# Side-chain substitutions in a nanobody against a VapC family toxin

The target was a VapC family toxin from a type II toxin-antitoxin system of Algoriphagus, possibly a single domain of the full protein. The site was largely helical, with aromatic and aliphatic side chains lying among charged ones.

Target sequence: MRIFFDVNTILDFFLERSPNQSVVNSLFEKLDQGKITGFITISVIQTCSYYLAQAKGTQVTKEIVGIICRKFQLIEGTKMDVMSAVESSHDDIEDAIHFFTCLSNGIQ

Starting nanobody: QVQLVESGGGLVQPRGSLRLSCAASGFTKGIYAISWYRQAPGKEREMVSTIIFRNDSTNYSDSVKGRFTISRDNAKNTVYLHMNSLKPEDTAVYYCNALRDFYMPWGQGTQVTVSS

In silico complex, binder last:
Amino acid sequence: MRIFFDVNTILDFFLERSPNQSVVNSLFEKLDQGKITGFITISVIQTCSYYLAQAKGTQVTKEIVGIICRKFQLIEGTKMDVMSAVESSHDDIEDAIHFFTCLSNGIQ
Amino acid sequence: QVQLVESGGGLVQPRGSLRLSCAASGFTKGIYAISWYRQAPGKEREMVSTIIFRNDSTNYSDSVKGRFTISRDNAKNTVYLHMNSLKPEDTAVYYCNALRDFYMPWGQGTQVTVSS
Repeated sequence: MRIFFDVNTILDFFLERSPNQSVVNSLFEKLDQGKITGFITISVIQTCSYYLAQAKGTQVTKEIVGIICRKFQLIEGTKMDVMSAVESSHDDIEDAIHFFTCLSNGIQ
Repeated sequence: QVQLVESGGGLVQPRGSLRLSCAASGFTKGIYAISWYRQAPGKEREMVSTIIFRNDSTNYSDSVKGRFTISRDNAKNTVYLHMNSLKPEDTAVYYCNALRDFYMPWGQGTQVTVSS
């Protein structure tokens, strides 16, 4: 199963801040077991790093980014994906860019 | 799994000292960091200090810099928090937390009370 992970999902896990924390924890357990393949963008890593450093400090954040890079596959968006998002009916441009980036990389 | 047990808390006078211990047991290979957090009544849990196992680098919150020192003993799988020049504001339950890939266990906590 191939799943894209957004900023909120990663922060919910590492900051333990979800009202449905058991669901988030189960998702990361499946990722760690290899039952799912996780996908992420560099922009998600950059945003997560900012918030993780505020809560956990810079040095723990570097260790977390290392874990993310080893456990996730990185995907890239293109200019075409951004333009598809702009032309779409999606109200949230960030979510739309992630959606079209996932489509162009063969991810649900 | 990793299990963490804190010890060394207690009642201490202002300007006093304590040493907290965080003993890690179970499957401890692959721990990247151990951090101390604290939670005072009515406040959110806050980071106090961290040690990175890869290189022994350390980090401290501004409120404890120069007063607290974190260290570890690899032979005992134990991390210490040496607390000096204690203030009433340091009164809290102190927790240790480990980072091991996608597993972040917490200890049960140890109470530190700095009385006037």

Numbering ran sequentially along each chain, not by an antibody scheme. All structures and binding outcomes here were computed, not measured. Each mutant was compared with the parent sequence, the best design up to that point, and its substitutions were carried forward only where stated.

## 1. D101P

Binder D101, in CDR3, lay against target K71 and formed a salt bridge with it. Variant D101P was predicted to be strongly affinity-lowering. No reliable complex emerged. Proline removes the charge and restricts the backbone beside binder F102, and either effect could have been responsible.

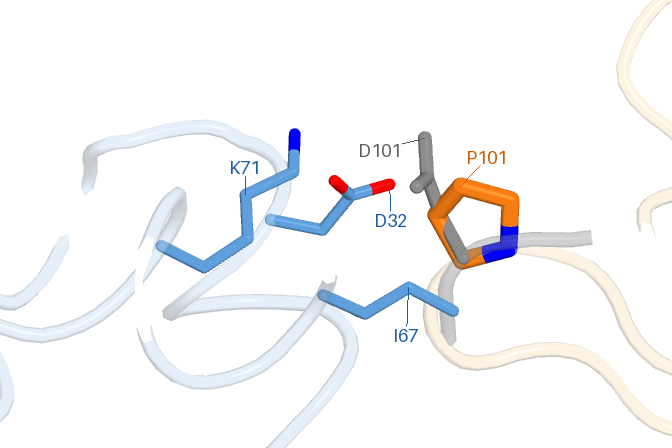
D101P near target D32, I67 and K71, with the old side chain gray, the new one orange and target residues blue. In every panel, a dashed line is a polar contact in that particular model; the text goes by what most predictions agree on, which may be fewer bonds.

## 2. F102Y

Binder F102, in CDR3, nestled among target F13, F14, F28, L31, D32, I67, K71 and F72. With F102Y, the nanobody was likely a poorer binder than the parent sequence. Tyrosine lost contact with F14, I67 and F72, suggesting that the mostly hydrophobic pocket accommodated its hydroxyl badly.

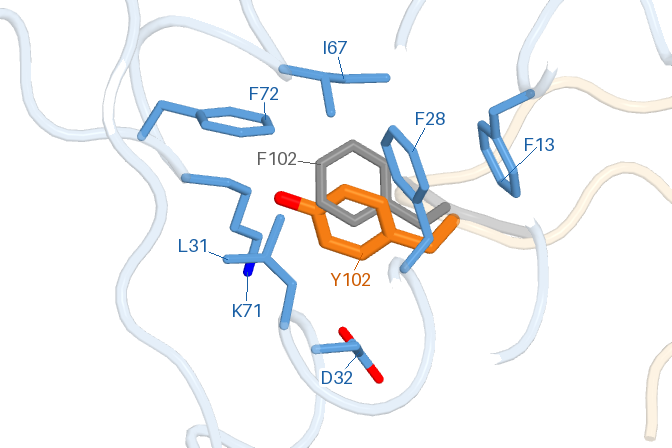
F102Y among target F13, F28, L31, D32, I67, K71 and F72.

## 3. T50L

T50L replaced a CDR2 threonine that rested on target V60. Predicted affinity fell sharply, and the mutant could not be placed with confidence. Although leucine suits valine chemically, it was probably too long for the space.

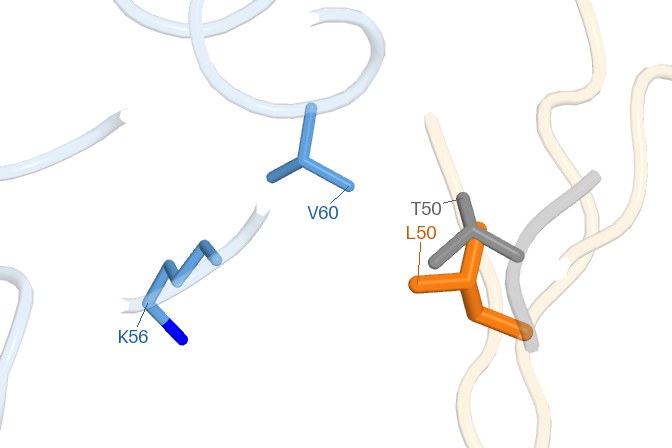
T50L beside target K56 and V60.

## 4. D56G

Binder D56, in CDR2, made no consistent contact with the target. Variant D56G was predicted to be affinity-enhancing and became the parent sequence. Glycine made no steady contact either, but binder M47 now met target K56, binder S57 met target Q59, and binder N59 hydrogen-bonded to the backbone of target T58. Glycine's backbone freedom may have let the loop settle closer.

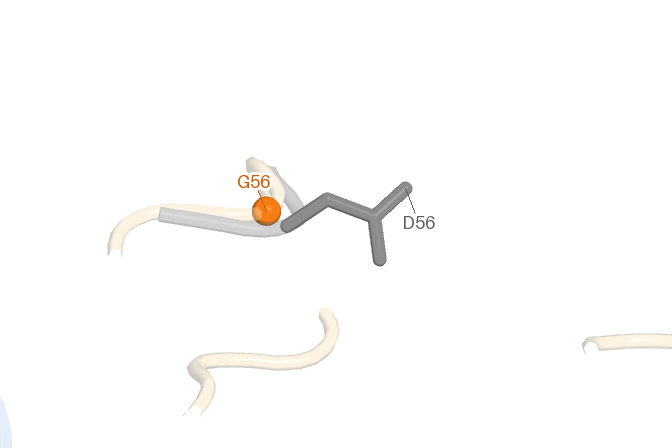
D56G, with no target residue near enough to draw.

## 5. F102Y

F102Y was repeated in the D56G background, where the phenylalanine occupied the same hydrophobic pocket. The mutant was likely a far poorer binder than the parent sequence. This time no dependable binding mode appeared, again consistent with a pocket ill suited to a hydroxyl.

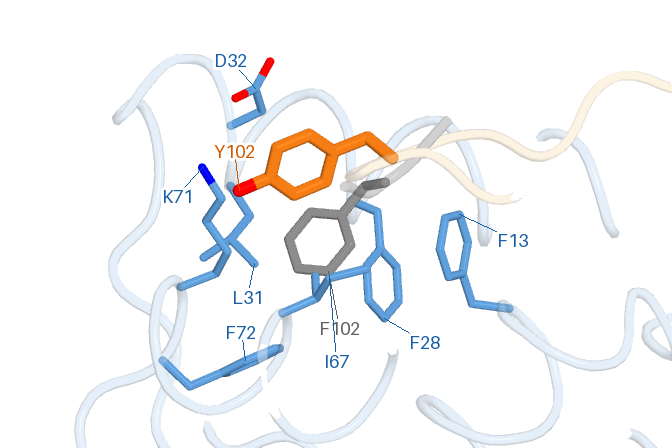
F102Y with target F13, F28, L31, D32, I67, K71 and F72.

## 6. M104L

M104L altered a CDR3 methionine lying against target F13 and F14. Predicted affinity held steady. Leucine kept both rings and reached target E16, while binder Y37, S57 and N59 lost interactions with target K56, Q59 and T58, respectively. Either hydrophobic side chain apparently covered the aromatic patch adequately.

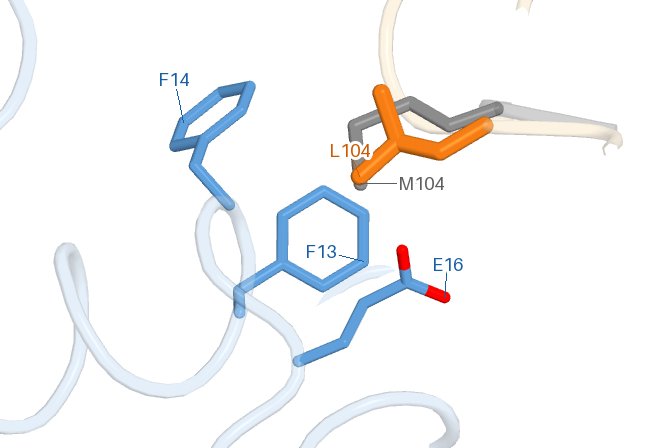
M104L beside target F13, F14 and E16.

## 7. S35F

Binder S35, in CDR1, only grazed target V60. Variant S35F was predicted to be affinity-lowering. Phenylalanine pressed on V60, and binder L99 gained target F14. However, binder T50 lost V60, and binder S57 and N59 lost their links to target Q59 and T58. The added bulk probably displaced CDR2.

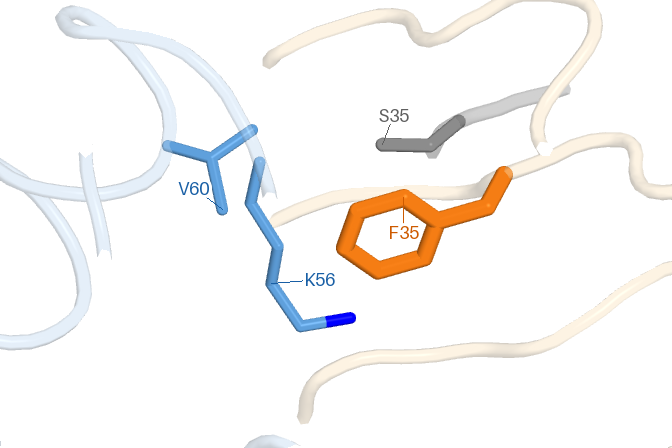
S35F near target K56 and V60.

## 8. Y32H

Binder Y32, in CDR1, leaned on target I67 and hydrogen-bonded to target R70. The Y32H mutant was likely a better binder and became the parent sequence. Histidine kept I67 but gave up the hydrogen bond, which was therefore dispensable in the model. The smaller ring may have fitted better, but the contacts did not explain the gain.

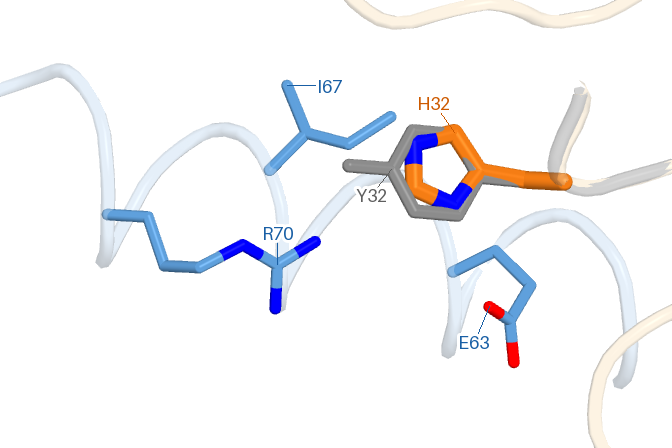
Y32H near target E63, I67 and R70.

## 9. H32I, N59S, F102L and M104V

These substitutions changed binder H32 (on target I67), N59 (on target T58 and Q59), F102 (in the pocket) and M104 (on target F13 and F14). Predicted affinity dropped steeply, leaving no credible complex. Shrinking both CDR3 residues may have left the hydrophobic surface underfilled, but no substitution could be blamed individually.

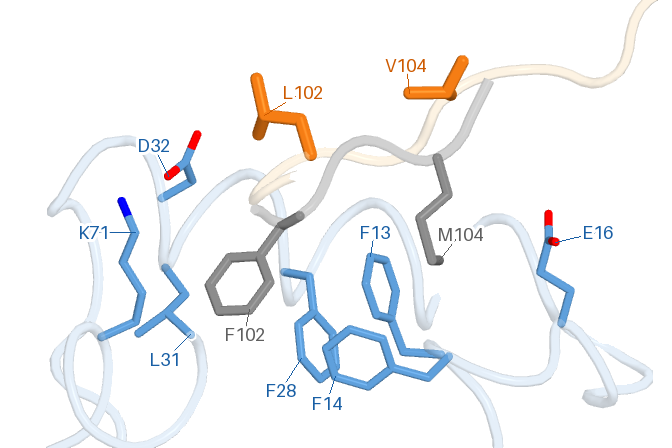
F102L and M104V, laid onto the earlier design's pose, with target F13, F14, E16, F28, L31, D32 and K71.

## 10. M104L

M104L was revisited with H32 in place, the methionine still touching target F13 and F14. The variant was predicted to be affinity-preserving. Leucine again kept both and added target E16, while binder R54 lost its packing against target E63. The two hydrophobic residues again seemed interchangeable.

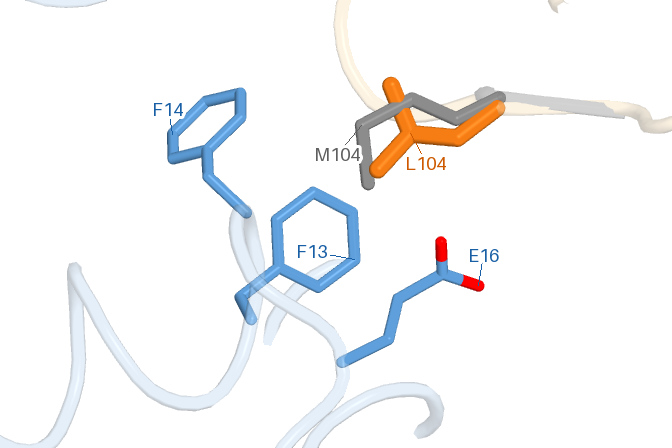
M104L with target F13, F14 and E16.

## 11. S35T

S35T added a methyl group to the serine that brushed target V60. The mutant was likely a poorer binder than the parent sequence. Threonine came no closer, while binder M47 lost target K56, R54 lost its packing on target E63, and N59 lost its bond to the target T58 backbone. As with phenylalanine, extra volume seemed to unsettle the surrounding interface.

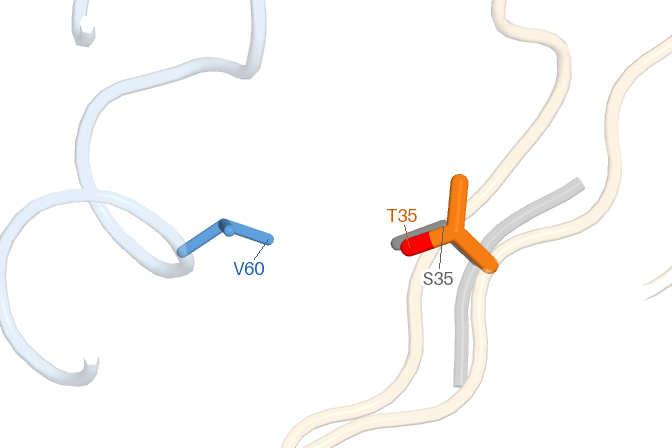
S35T beside target V60.

## 12. I52L, R54K, D101P and F102Y

Binder I52 touched target Q59, V60 and E63, R54 and D101 formed salt bridges with target E63 and K71, and F102 filled the pocket. When all four were substituted, predicted affinity fell heavily and no trustworthy pose remained. D101P and F102Y had each been unfavorable alone, so the result revealed little about I52L or R54K.

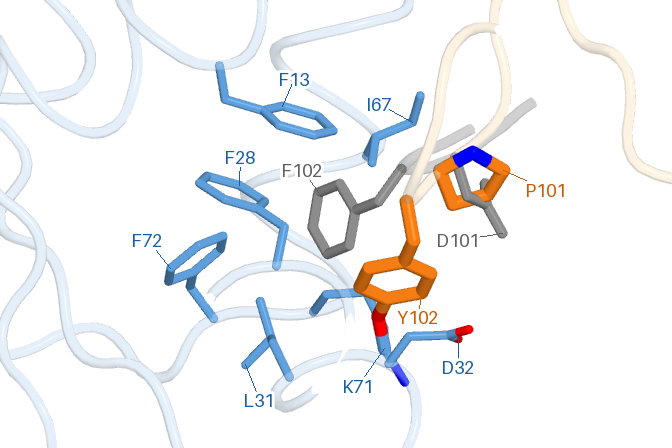
F102Y and D101P with target F13, F28, L31, D32, I67, K71 and F72.

## 13. R100L

Binder R100, in CDR3, had no lasting target contact. Variant R100L was predicted to be affinity-preserving. Leucine merely skimmed target I67, so it probably buried too little surface to matter.

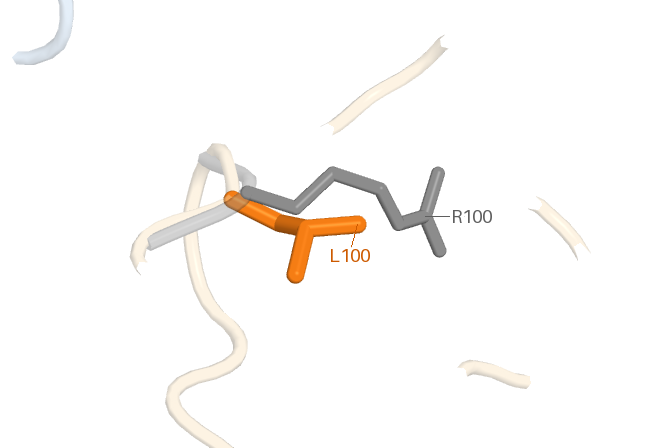
R100L, with no target residue close enough to show.

## 14. K29E, I52T, S57K and M104L

Binder K29, in CDR1, lacked steady contacts, I52 lay on target Q59, V60 and E63, S57 grazed target Q59, and M104 covered target F13 and F14. The combined mutant was likely a better binder and became the parent sequence.

Binder E29 made no steady contact, T52 kept Q59 and E63 but released V60, K57 settled against Q59, and L104 added target E16. Binder H32 also gained target E63, while binder N59 gained target G57 and another hydrogen bond to T58. A closer CDR2 fit was a plausible cause, since M104L alone had been neutral, but the other substitutions were never separated.

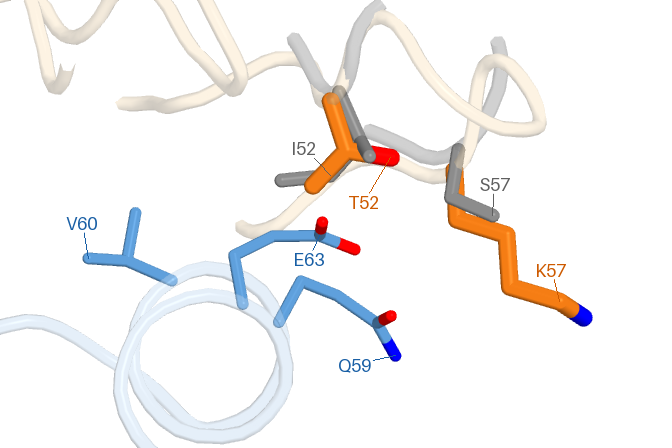
I52T and S57K beside target Q59, V60 and E63.

## 15. T52I, G56D, K57S and L104D

Binder T52 touched target Q59 and E63, G56 had no steady partner, K57 lay on target Q59, and L104 met target F13, F14 and E16. With these substitutions, predicted affinity fell drastically and no convincing complex formed. The CDR2 changes restored starting residues that had supported a pose, so suspicion fell on L104D, which put a carboxylate beside aromatic rings and a glutamate. Its effect was not isolated.

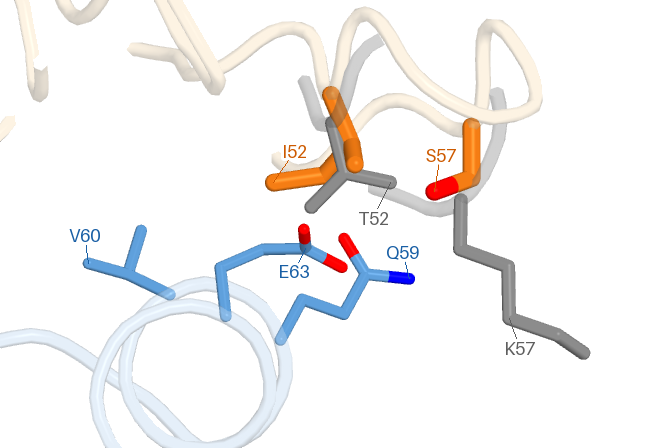
T52I and K57S near target Q59, V60 and E63.

## 16. S35R, N59G, L99V and L104S

Binder S35 skirted target V60, and N59 touched target G57 and hydrogen-bonded to T58 and Q59. Binder L99 lay on target E63, I64 and I67, and L104 on target F13, F14 and E16. The variant was predicted to be strongly affinity-lowering, and its placement was uncertain. Crowding at position 35, lost hydrogen bonds and reduced hydrophobic cover could all have contributed.

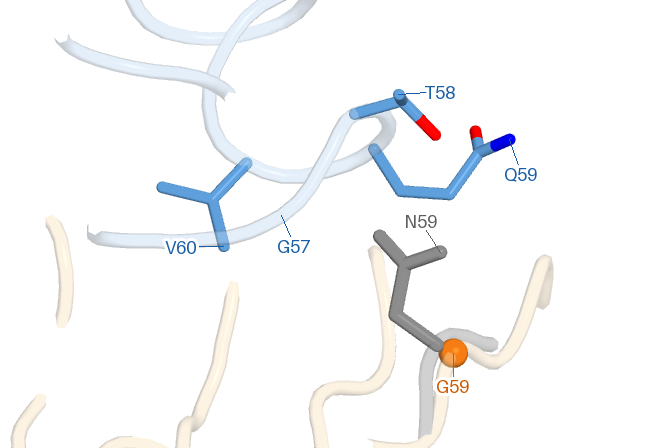
N59G, laid onto the earlier design's pose, with target G57, T58, Q59 and V60.

## 17. T28V

Binder T28, in CDR1, had no persistent target contact. The T28V mutant was likely on par with the parent sequence. Valine also stayed clear of the target, which probably explained the indifference.

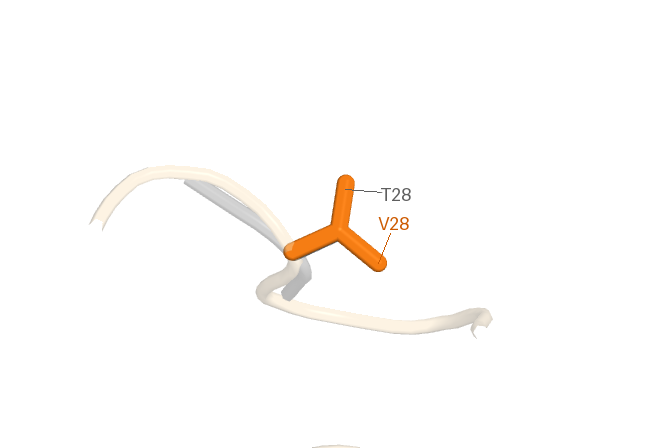
T28V, with no target residue within drawing range.

## The final design and the target's preferences

The best design was mutant 14, carrying K29E, Y32H, I52T, D56G, S57K and M104L. It had a confidently modelled interface and was predicted to bind far better than the starting nanobody.

Final sequence: QVQLVESGGGLVQPRGSLRLSCAASGFTEGIHAISWYRQAPGKEREMVSTITFRNGKTNYSDSVKGRFTISRDNAKNTVYLHMNSLKPEDTAVYYCNALRDFYLPWGQGTQVTVSS

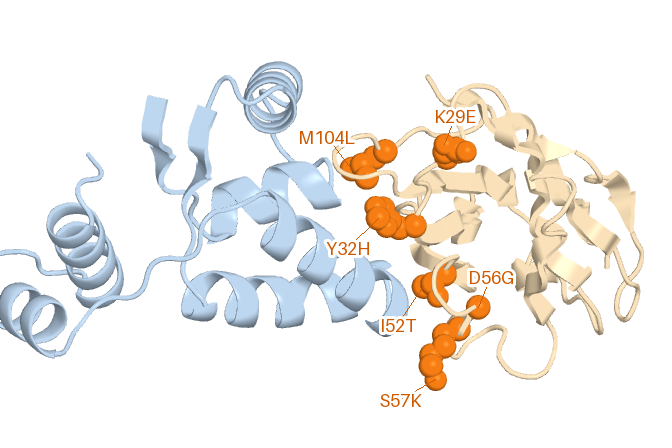
The final complex, with the target pale blue, the binder pale orange and side chains that differ from the start as orange spheres.

The predictions favored a hydrophobic CDR3 core: phenylalanine at binder position 102 in the pocket around target F13, F14, F28, L31 and I67, and methionine or leucine at 104 over F13 and F14. Binder L99 covered target I64 and I67, although it was never varied alone.

Polar interactions surrounded this core. Binder D101 paired with target K71, R54 with target E63, and N59 with target T58 and Q59, while framework Y37 and W106 hydrogen-bonded to target K56 and E16. Of these, only D101 was substituted alone. The models preferred histidine to tyrosine at binder position 32 and glycine to aspartate at 56, and favored T52 and K57 as part of a combination.

The predictions argued against extra bulk at binder S35 and T50 near target V60, a hydroxyl at 102 and proline at 101. Small or polar residues at 104 were also suspect, though seen only in combinations.